# Shaping a nanobody against an EfeO-type cupredoxin-like domain

The starting design is a nanobody that rests all three CDR loops, and a little framework, against an EfeO-type cupredoxin-like domain-containing protein from the Terrabacteria group.

Target: MKYTVLLALAGILTIPPAFAQPAAGPILVEMVEFAFHPAAIRLRVGQSVTLRFVNRGQIAHQFVADVLRTIPAVVNDSKMRIELPGLDSLRLQPGESATIQFVLRQRGRFRFACTIEGHREAGMEGVLEVY

Starting nanobody: QVQLQESGGGLVQPGGSLRLSCAASGFPFERTAMNWVRQAPEKGLEWVSAILPKGKLTYYKDSVKGRFTVSRDNAKNTLYLQMNSLKPEDAAQYYCAKRPPTNTIPEYYRGQGTQVTVSS

A model of the two together, with the target as the first chain:
């Protein structure tokens, strides 16, 4: 038992010194009329990720991703931190920003969109690519 | 291959009206949200108005609401901006614009523009 733990640690040669898992930094996602920039977001499975949304447009926009409705997320803005069992939507007025932090434990491609009437159909959508 | 050509600018007095047109080609206009943007001398590009592909939903910068009307004719691949009650602060080069089809460039595709001048 204790030696099995030591074997994991004595696997000193198994921890590559130059390639320790990097912490996920904030990924900036800008919202405009009628797009997310970037619209394709690459994420690593099992890694904590923070997306920072900024509405640089002139009208309200929102972020909805069905995959996030059932997983824990932390939402922050300049005034508060909110812990959620799932994120239904993040709606921002012009000039507003917020961060969401979460972990995805499944590889795949997960769609997101602005679901304000007509915005998805105008092309305001994207994909989370989890590898 | 995206081509946007604006026309209809000119010189008007304060309180006057102009109607801008934009001929579009090289992309599926009827499935594309369209924008009007403008640029005054030594200023950044300013968003003015947007219209969604079917033409039912329209959006305006607060300072132009009630004075400007955006419309489109999808059969003619043409975007319009009716500008009424023009003010000196509306003077600018006006551009018909769309976002790129991918997220590679955050900037608008736009035409050469048409000049609107408002002076007494």
């Amino acid at each position: 038992m204790k030696y099995t733990v030591l074997l994991a640690l004595a696997g000193i040669l198994t921890i590559p010194p130059a390639f320790a898992q990097p912490a996920a930094g904030p990924i900036l996602v800008e919202m405009v009329e009628f797009a997310f920039h970037p619209a394709a977001i690459r994420l690593r499975v099992g890694q904590s990720v923070t997306l920072r949304f900024v509405n640089r447009g002139q009208i309200a926009h929102q972020f909805v991703a069905d995959v996030l409705r059932t997983i824990p997320a932390v939402v922050n803005d300049s005034k508060m931190r909110i812990e959620l069992p799932g994120l239904d939507s993040l709606r921002l007025q012009p000039g507003e920003s917020a961060t969401i932090q979460f972990v995805l434990r499944q590889r795949g491609r997960f769609r997101f969109a602005c679901t304000i009437e007509g915005h998805r159909e105008a092309g305001m959508e994207g994909v989370l690519e989890v590898y | 291959q995206v081509q946007l050509q604006e026309s209809g600018g000119g010189l008007v007095q304060p309180g006057g009206s102009l109607r801008l047109s934009c001929a579009a080609s090289g992309f599926p206009f009827e499935r594309t949200a369209m924008n009007w943007v403008r640029q005054a001398p030594e200023k950044g590009l300013e968003w003015v108005s947007a219209i969604l592909p079917k033409g039912k939903l329209t959006y305006y910068k607060d300072s132009v609401k009630g004075r400007f009307t955006v419309s489109r004719d999808n059969a003619k691949n043409t975007l319009y901006l009716q500008m009424n009650s023009l003010k000196p602060e509306d003077a600018a080069q006006y551009y018909c614009a769309k976002r790129p089809p991918t997220n590679t460039i955050p900037e608008y595709y736009r035409g050469q523009g048409t000049q609107v001048t408002v002076s007494s």

Numbering runs sequentially along each chain, not by an antibody scheme, and residues belong to the binder unless marked as the target's. All structures are computed, and every effect on binding is judged from a model's assessment of the predicted interface, not measured.

Binder A33, A50, L52 and Y59 gather around target F34. Y59 also hydrogen-bonds to target H119, while L57 and P53 lean on target E117 and A122, respectively. Framework W47 meets target Q58. In CDR3, R99 contacts target V32 and E33, P106 meets target H37, and N103 reaches target A39.

## CDR2 and CDR3 around target F34

Q: Step 1 makes L52→M and L57→V in CDR2, with R99→N and P101→Y in CDR3. How does it compare with the start?

A: It outperforms the start in silico and becomes the running best. M52 keeps leucine's packing against target F34 and G118 and adds target A122, plausibly through its longer, flexible reach. V57 still meets target E117. N99 trades arginine's contacts for hydrogen bonds to the backbone of target F34 and A122, while position 101 makes no lasting contact either way. No single mutation can take the credit.

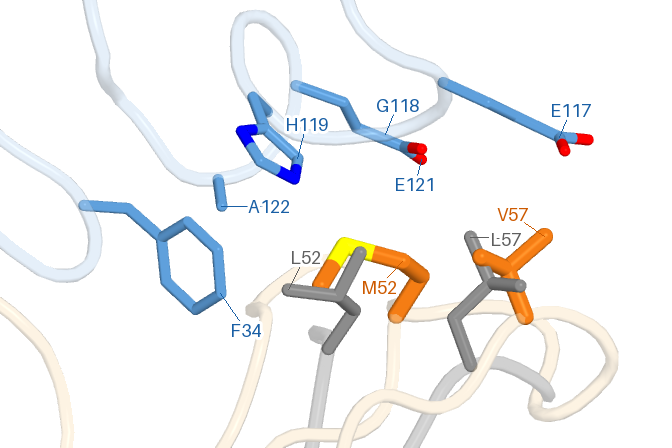
L52→M and L57→V near target F34, E117, G118 and A122, with old side chains gray, new ones orange and target residues blue. Only one of the repeated predictions is pictured each time, with dashes for its possible hydrogen bonds; the description keeps to bonds found in a majority of the models.

Q: Step 2 combines N35→E in CDR1 with Y59→L, T102→Q and N103→V. What follows?

A: The variant underperforms the running best by far in silico, with no reliable pose. N35 and N103 only grazed the target and T102 had no stable contact, but Y59 packed against target I59 and H119 and hydrogen-bonded to the backbone of target E117. Losing its ring and hydroxyl is a plausible cause, though not isolated.

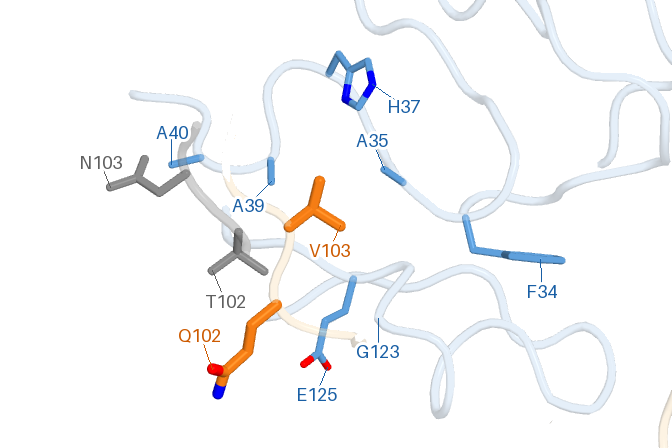
N103→V and T102→Q, laid onto the earlier pose, near target H37, A39 and G123.

Q: Step 3 puts two arginines into CDR3, Y101→R and I105→R. How does it fare?

A: In silico it outperforms the running best, and both mutations are kept. Neither position holds a steady contact before or after. N99 swaps a backbone hydrogen bond from target F34 to target E33. Positive charge may suit this glutamate-rich site, but direct contacts do not explain the gain.

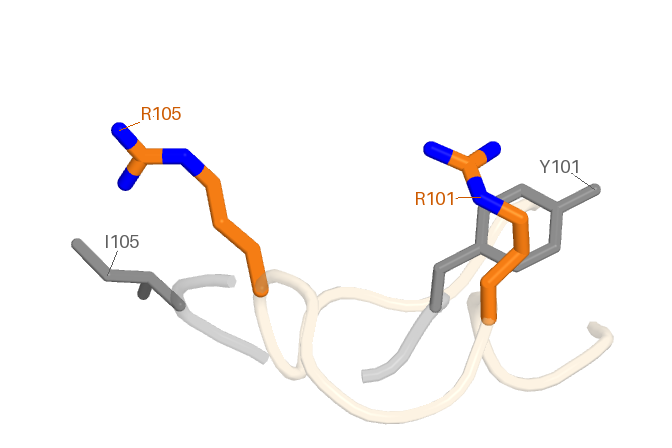
I105→R and Y101→R, with no target residue near enough to draw.

Q: What do V57→I and T102→K do in step 4?

A: The pair underperforms in silico. I57 meets target E117 as valine did, while K102 loses threonine's light touch on target G123 and E125. W47's packing against target F34 and N99's bond to target E33 also disappear. More positive charge is evidently no guarantee of improvement.

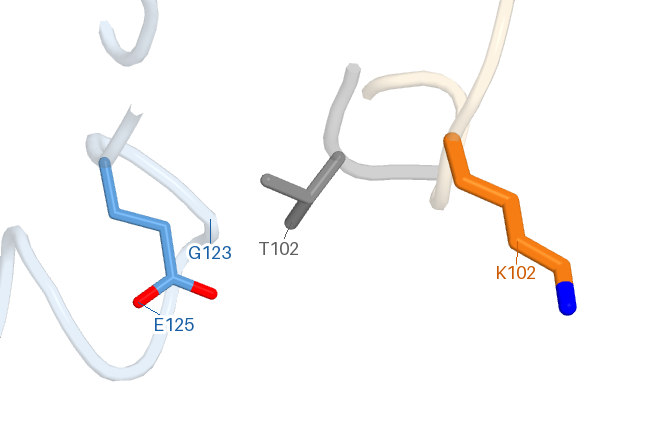
T102→K beside target G123 and E125.

## CDR1 and the neighbouring loops

Q: Step 5 tries N35→D, V57→I, P106→Y and Y108→D. What is the result?

A: It underperforms heavily in silico, and cannot be placed with confidence. P106 had rested on target H37, and Y108 had hydrogen-bonded to the backbone of target E33. Aspartate may be too short to replace that tyrosine, and added acids may be repelled, but these effects cannot be separated.

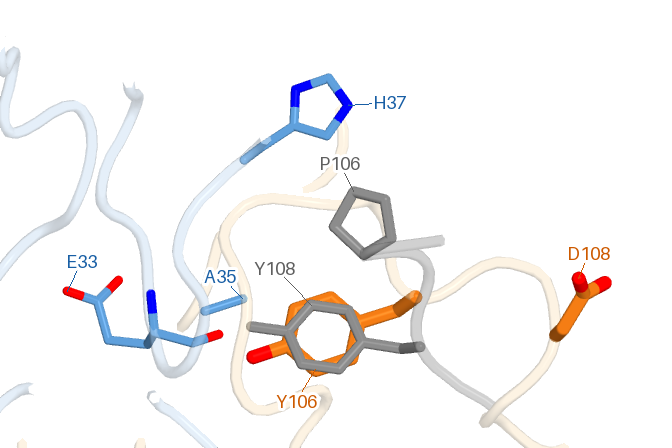
P106→Y and Y108→D, laid onto the earlier pose, near target E33, A35 and H37.

Q: Step 6 pairs A33→W with Y108→H. How does it compare?

A: This design underperforms by a wide margin in silico and has no dependable pose. A33 sat against target A122, where tryptophan probably lacks room. Histidine may also fail to reproduce Y108's bond to target E33.

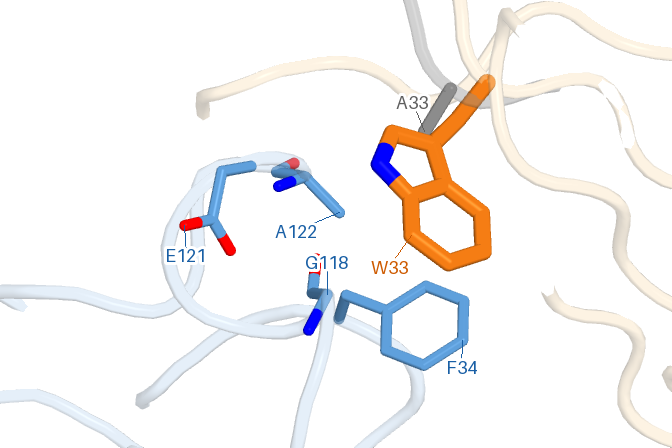
A33→W among target F34, G118, E121 and A122.

Q: Step 7 makes G55→P in CDR2 and T104→G in CDR3. What happens?

A: The design underperforms sharply in silico. Neither original residue had a steady contact; P55 has none, and G104 only brushes target H37. N99 gains packing against target F34 but loses its bond to target E33, and W47 leaves target F34. Proline restricts a backbone and glycine loosens it, so altered loop shape may be responsible.

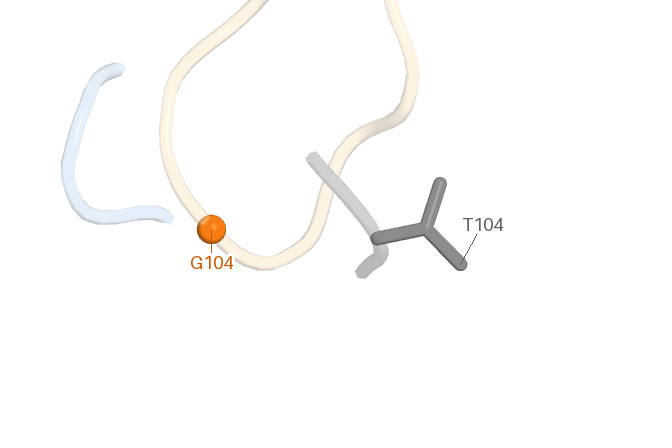
T104→G, with the old binder laid onto the new pose and no target residue close enough to draw.

Q: Step 8 brings together R31→K, V57→I, T102→I and T104→G. Where does it land?

A: It greatly underperforms in silico, leaving the pose uncertain. Of the original residues, only V57 packed firmly, against target E117, while T102 skimmed the surface. The contacts identify no cause, though T104→G is shared with step 7.

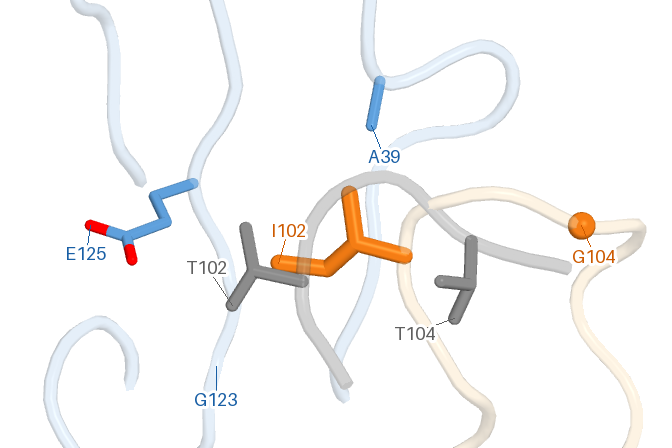
T102→I and T104→G near target A39, G123 and E125.

Q: How do two valines, A33→V and T102→V, fare in step 9?

A: They underperform severely in silico, and no trustworthy pose emerges. T102 had only light contacts, whereas A33 lay against target A122. Together with step 6, this suggests little spare room at position 33, although neither step changes it alone.

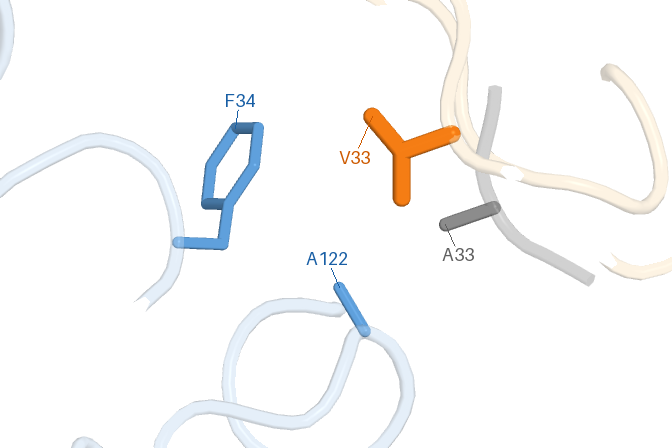
A33→V beside target F34 and A122.

## Along target H37 and the E117–G123 stretch

Q: Step 10 introduces Y59→R and P106→M. What is the effect?

A: In silico the variant underperforms by far, without a credible placement. Arginine may not reproduce the tyrosine ring's fit against target I59 and H119, and methionine removes proline's rigidity beside target H37. Either could matter.

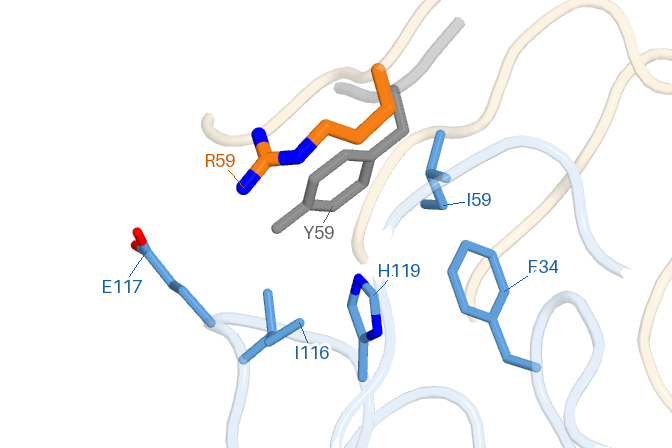
Y59→R near target F34, I59, E117 and H119.

Q: Step 11 makes only T102→E. How does it compare?

A: It outperforms the running best in silico and is carried forward. Threonine grazed target G123 and E125, and glutamate holds no steady contact. Its neighbour N103, however, gains packing against target A35 and A39 and a backbone hydrogen bond to target H37, while P106 leaves that histidine. Glutamate may favor facing solvent, letting the loop settle differently.

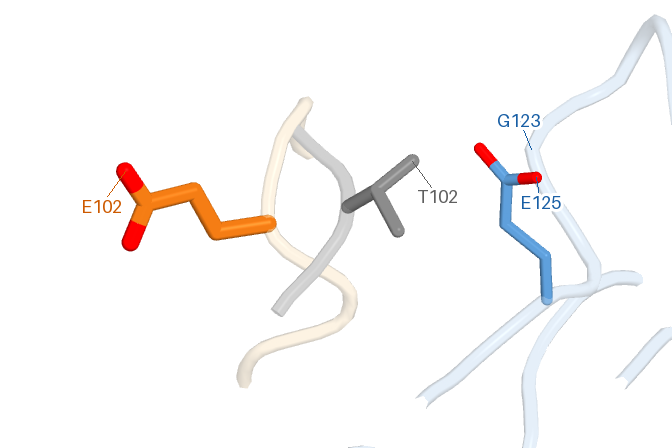
T102→E near target G123 and E125.

Q: What does P53→I do to the design in step 12?

A: The mutant underperforms markedly in silico. Both residues pack against target E121, yet over in CDR3, N103 loses its contacts with target A35, H37 and G123. Proline may hold CDR2 in a shape that seats the whole nanobody.

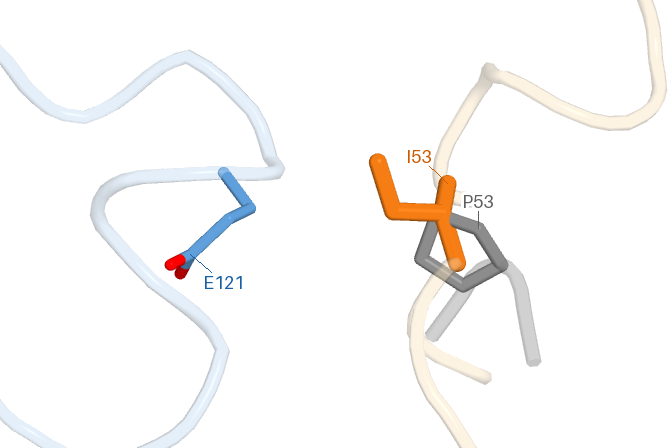
P53→I beside target E121.

Q: Step 13 makes T104→G by itself. What happens?

A: Alone, it underperforms by a large margin in silico. Either residue merely brushes target H37, but N99 loses its bond to target E33, and N103 comes off target A35 and A39. Glycine probably makes CDR3 too flexible, which also fits steps 7 and 8.

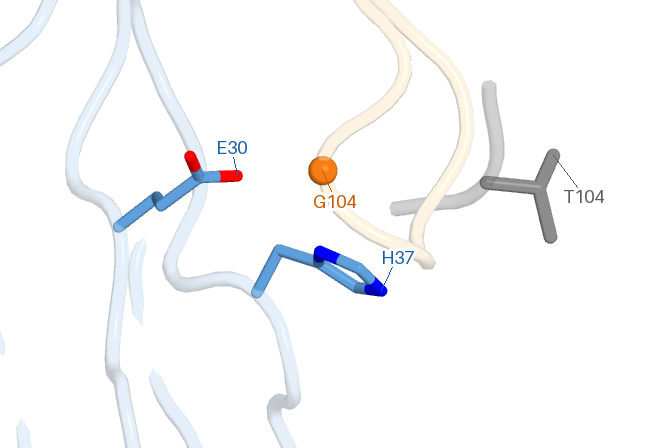
T104→G near target E30 and H37, with the old binder laid onto the new pose.

Q: Step 14 makes M52→V in CDR2. How does it fare?

A: It underperforms drastically in silico, and its pose is unresolved. Methionine spanned target F34, G118 and A122, a patch that short, branched valine probably cannot cover.

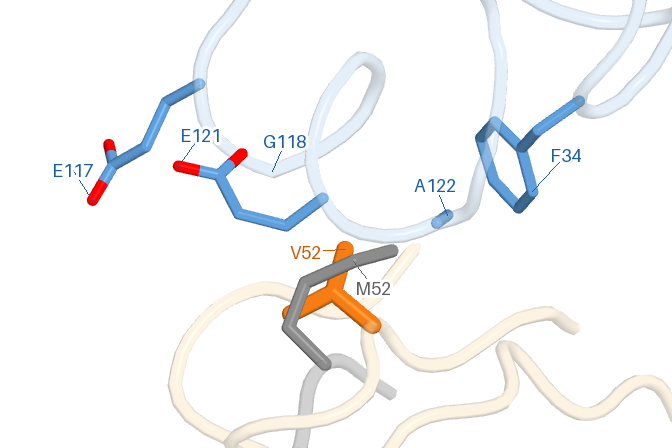
M52→V among target F34, G118 and A122.

Q: And M52→I with P53→Y, in step 15?

A: In silico this pair strongly underperforms. I52 retains target F34 and G118 but misses target A122, while Y53 still meets target E121. N103 loses the same contacts as in step 12, so removing proline may contribute alongside the shorter reach at position 52.

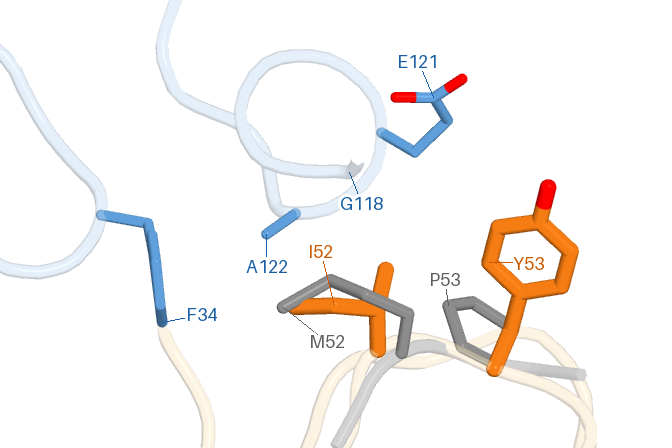
M52→I and P53→Y near target F34, G118, E121 and A122.

## The tyrosines and CDR3

Q: Step 16 makes Y108→L. What is the outcome?

A: The leucine variant underperforms by far in silico. With no hydroxyl, it loses the bond to the backbone of target E33, and N103 slips from target A35, H37 and A39. New Y59 contacts with target F34 and H119 do not compensate. Y108 appears to help anchor CDR3.

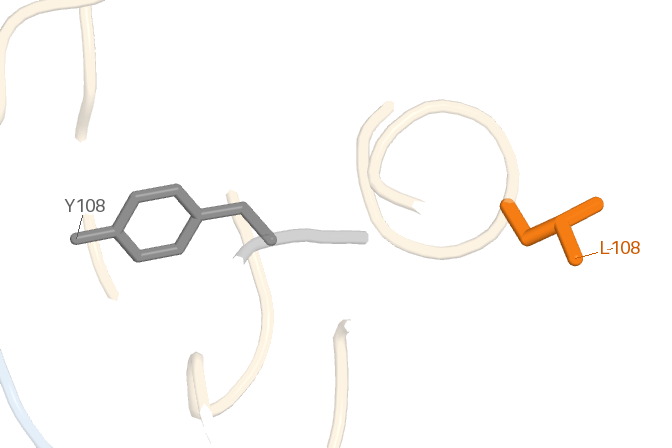
Y108→L, with the old binder laid onto the new pose and no target residue within drawing range.

Q: Step 17 combines M52→V, Y59→F, N103→H and Y108→F. How does it compare?

A: The combination underperforms heavily in silico. V52 meets target G118 and E121 but loses target F34 and A122. The phenylalanines, lacking hydroxyls, forfeit the bonds to the backbone of target E117 and E33, and H103 keeps only target A39. N99, R105 and E107 also lose contacts, so the cost cannot be assigned to one mutation.

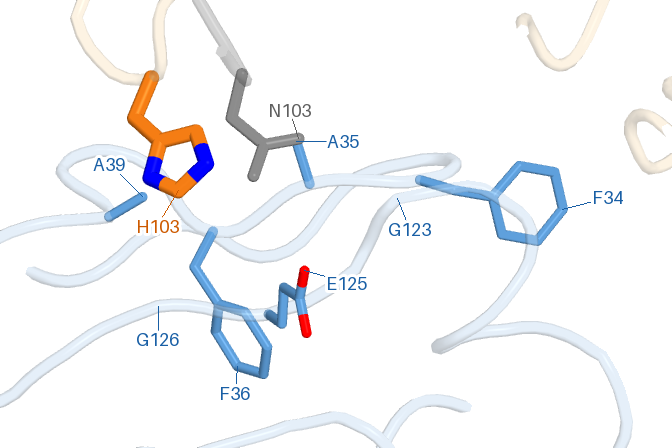
N103→H near target A35, A39 and G123.

## What this target wants

The overall best is the step 11 design, which far outperforms the start in silico and has a confidently predicted interface. It carries L52→M, L57→V, R99→N, P101→R, T102→E and I105→R.

Final nanobody: QVQLQESGGGLVQPGGSLRLSCAASGFPFERTAMNWVRQAPEKGLEWVSAIMPKGKVTYYKDSVKGRFTVSRDNAKNTLYLQMNSLKPEDAAQYYCAKNPRENTRPEYYRGQGTQVTVSS

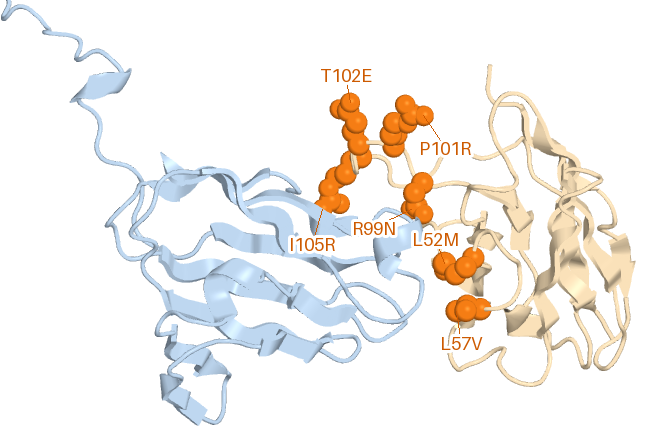
The final complex, with the target pale blue, the binder pale orange and side chains that differ from the start as orange spheres.

The predictions favor close nonpolar packing around target F34 and the E117–A122 stretch: small A33 and A50, long, flexible M52, rigid P53 and compact V57. Y59 supplies both a ring and a hydrogen bond, while framework W47 and K61 meet target Q58.

In CDR3, they favor polar residues that bond to the target's backbone: N99 and Y108 at target E33, and N103 at target G123, with further N103 contacts to target A35, H37 and A39. R105 forms a salt bridge with target E30, and E107 engages target V32 and H37. Glutamate is favored at position 102 despite having no steady contact.

The predictions disfavor shortening M52, putting isoleucine at position 53, glycine at 104 or leucine at 108. Enlarging A33 and replacing Y59 also look unfavorable, though that evidence comes only from combined mutations.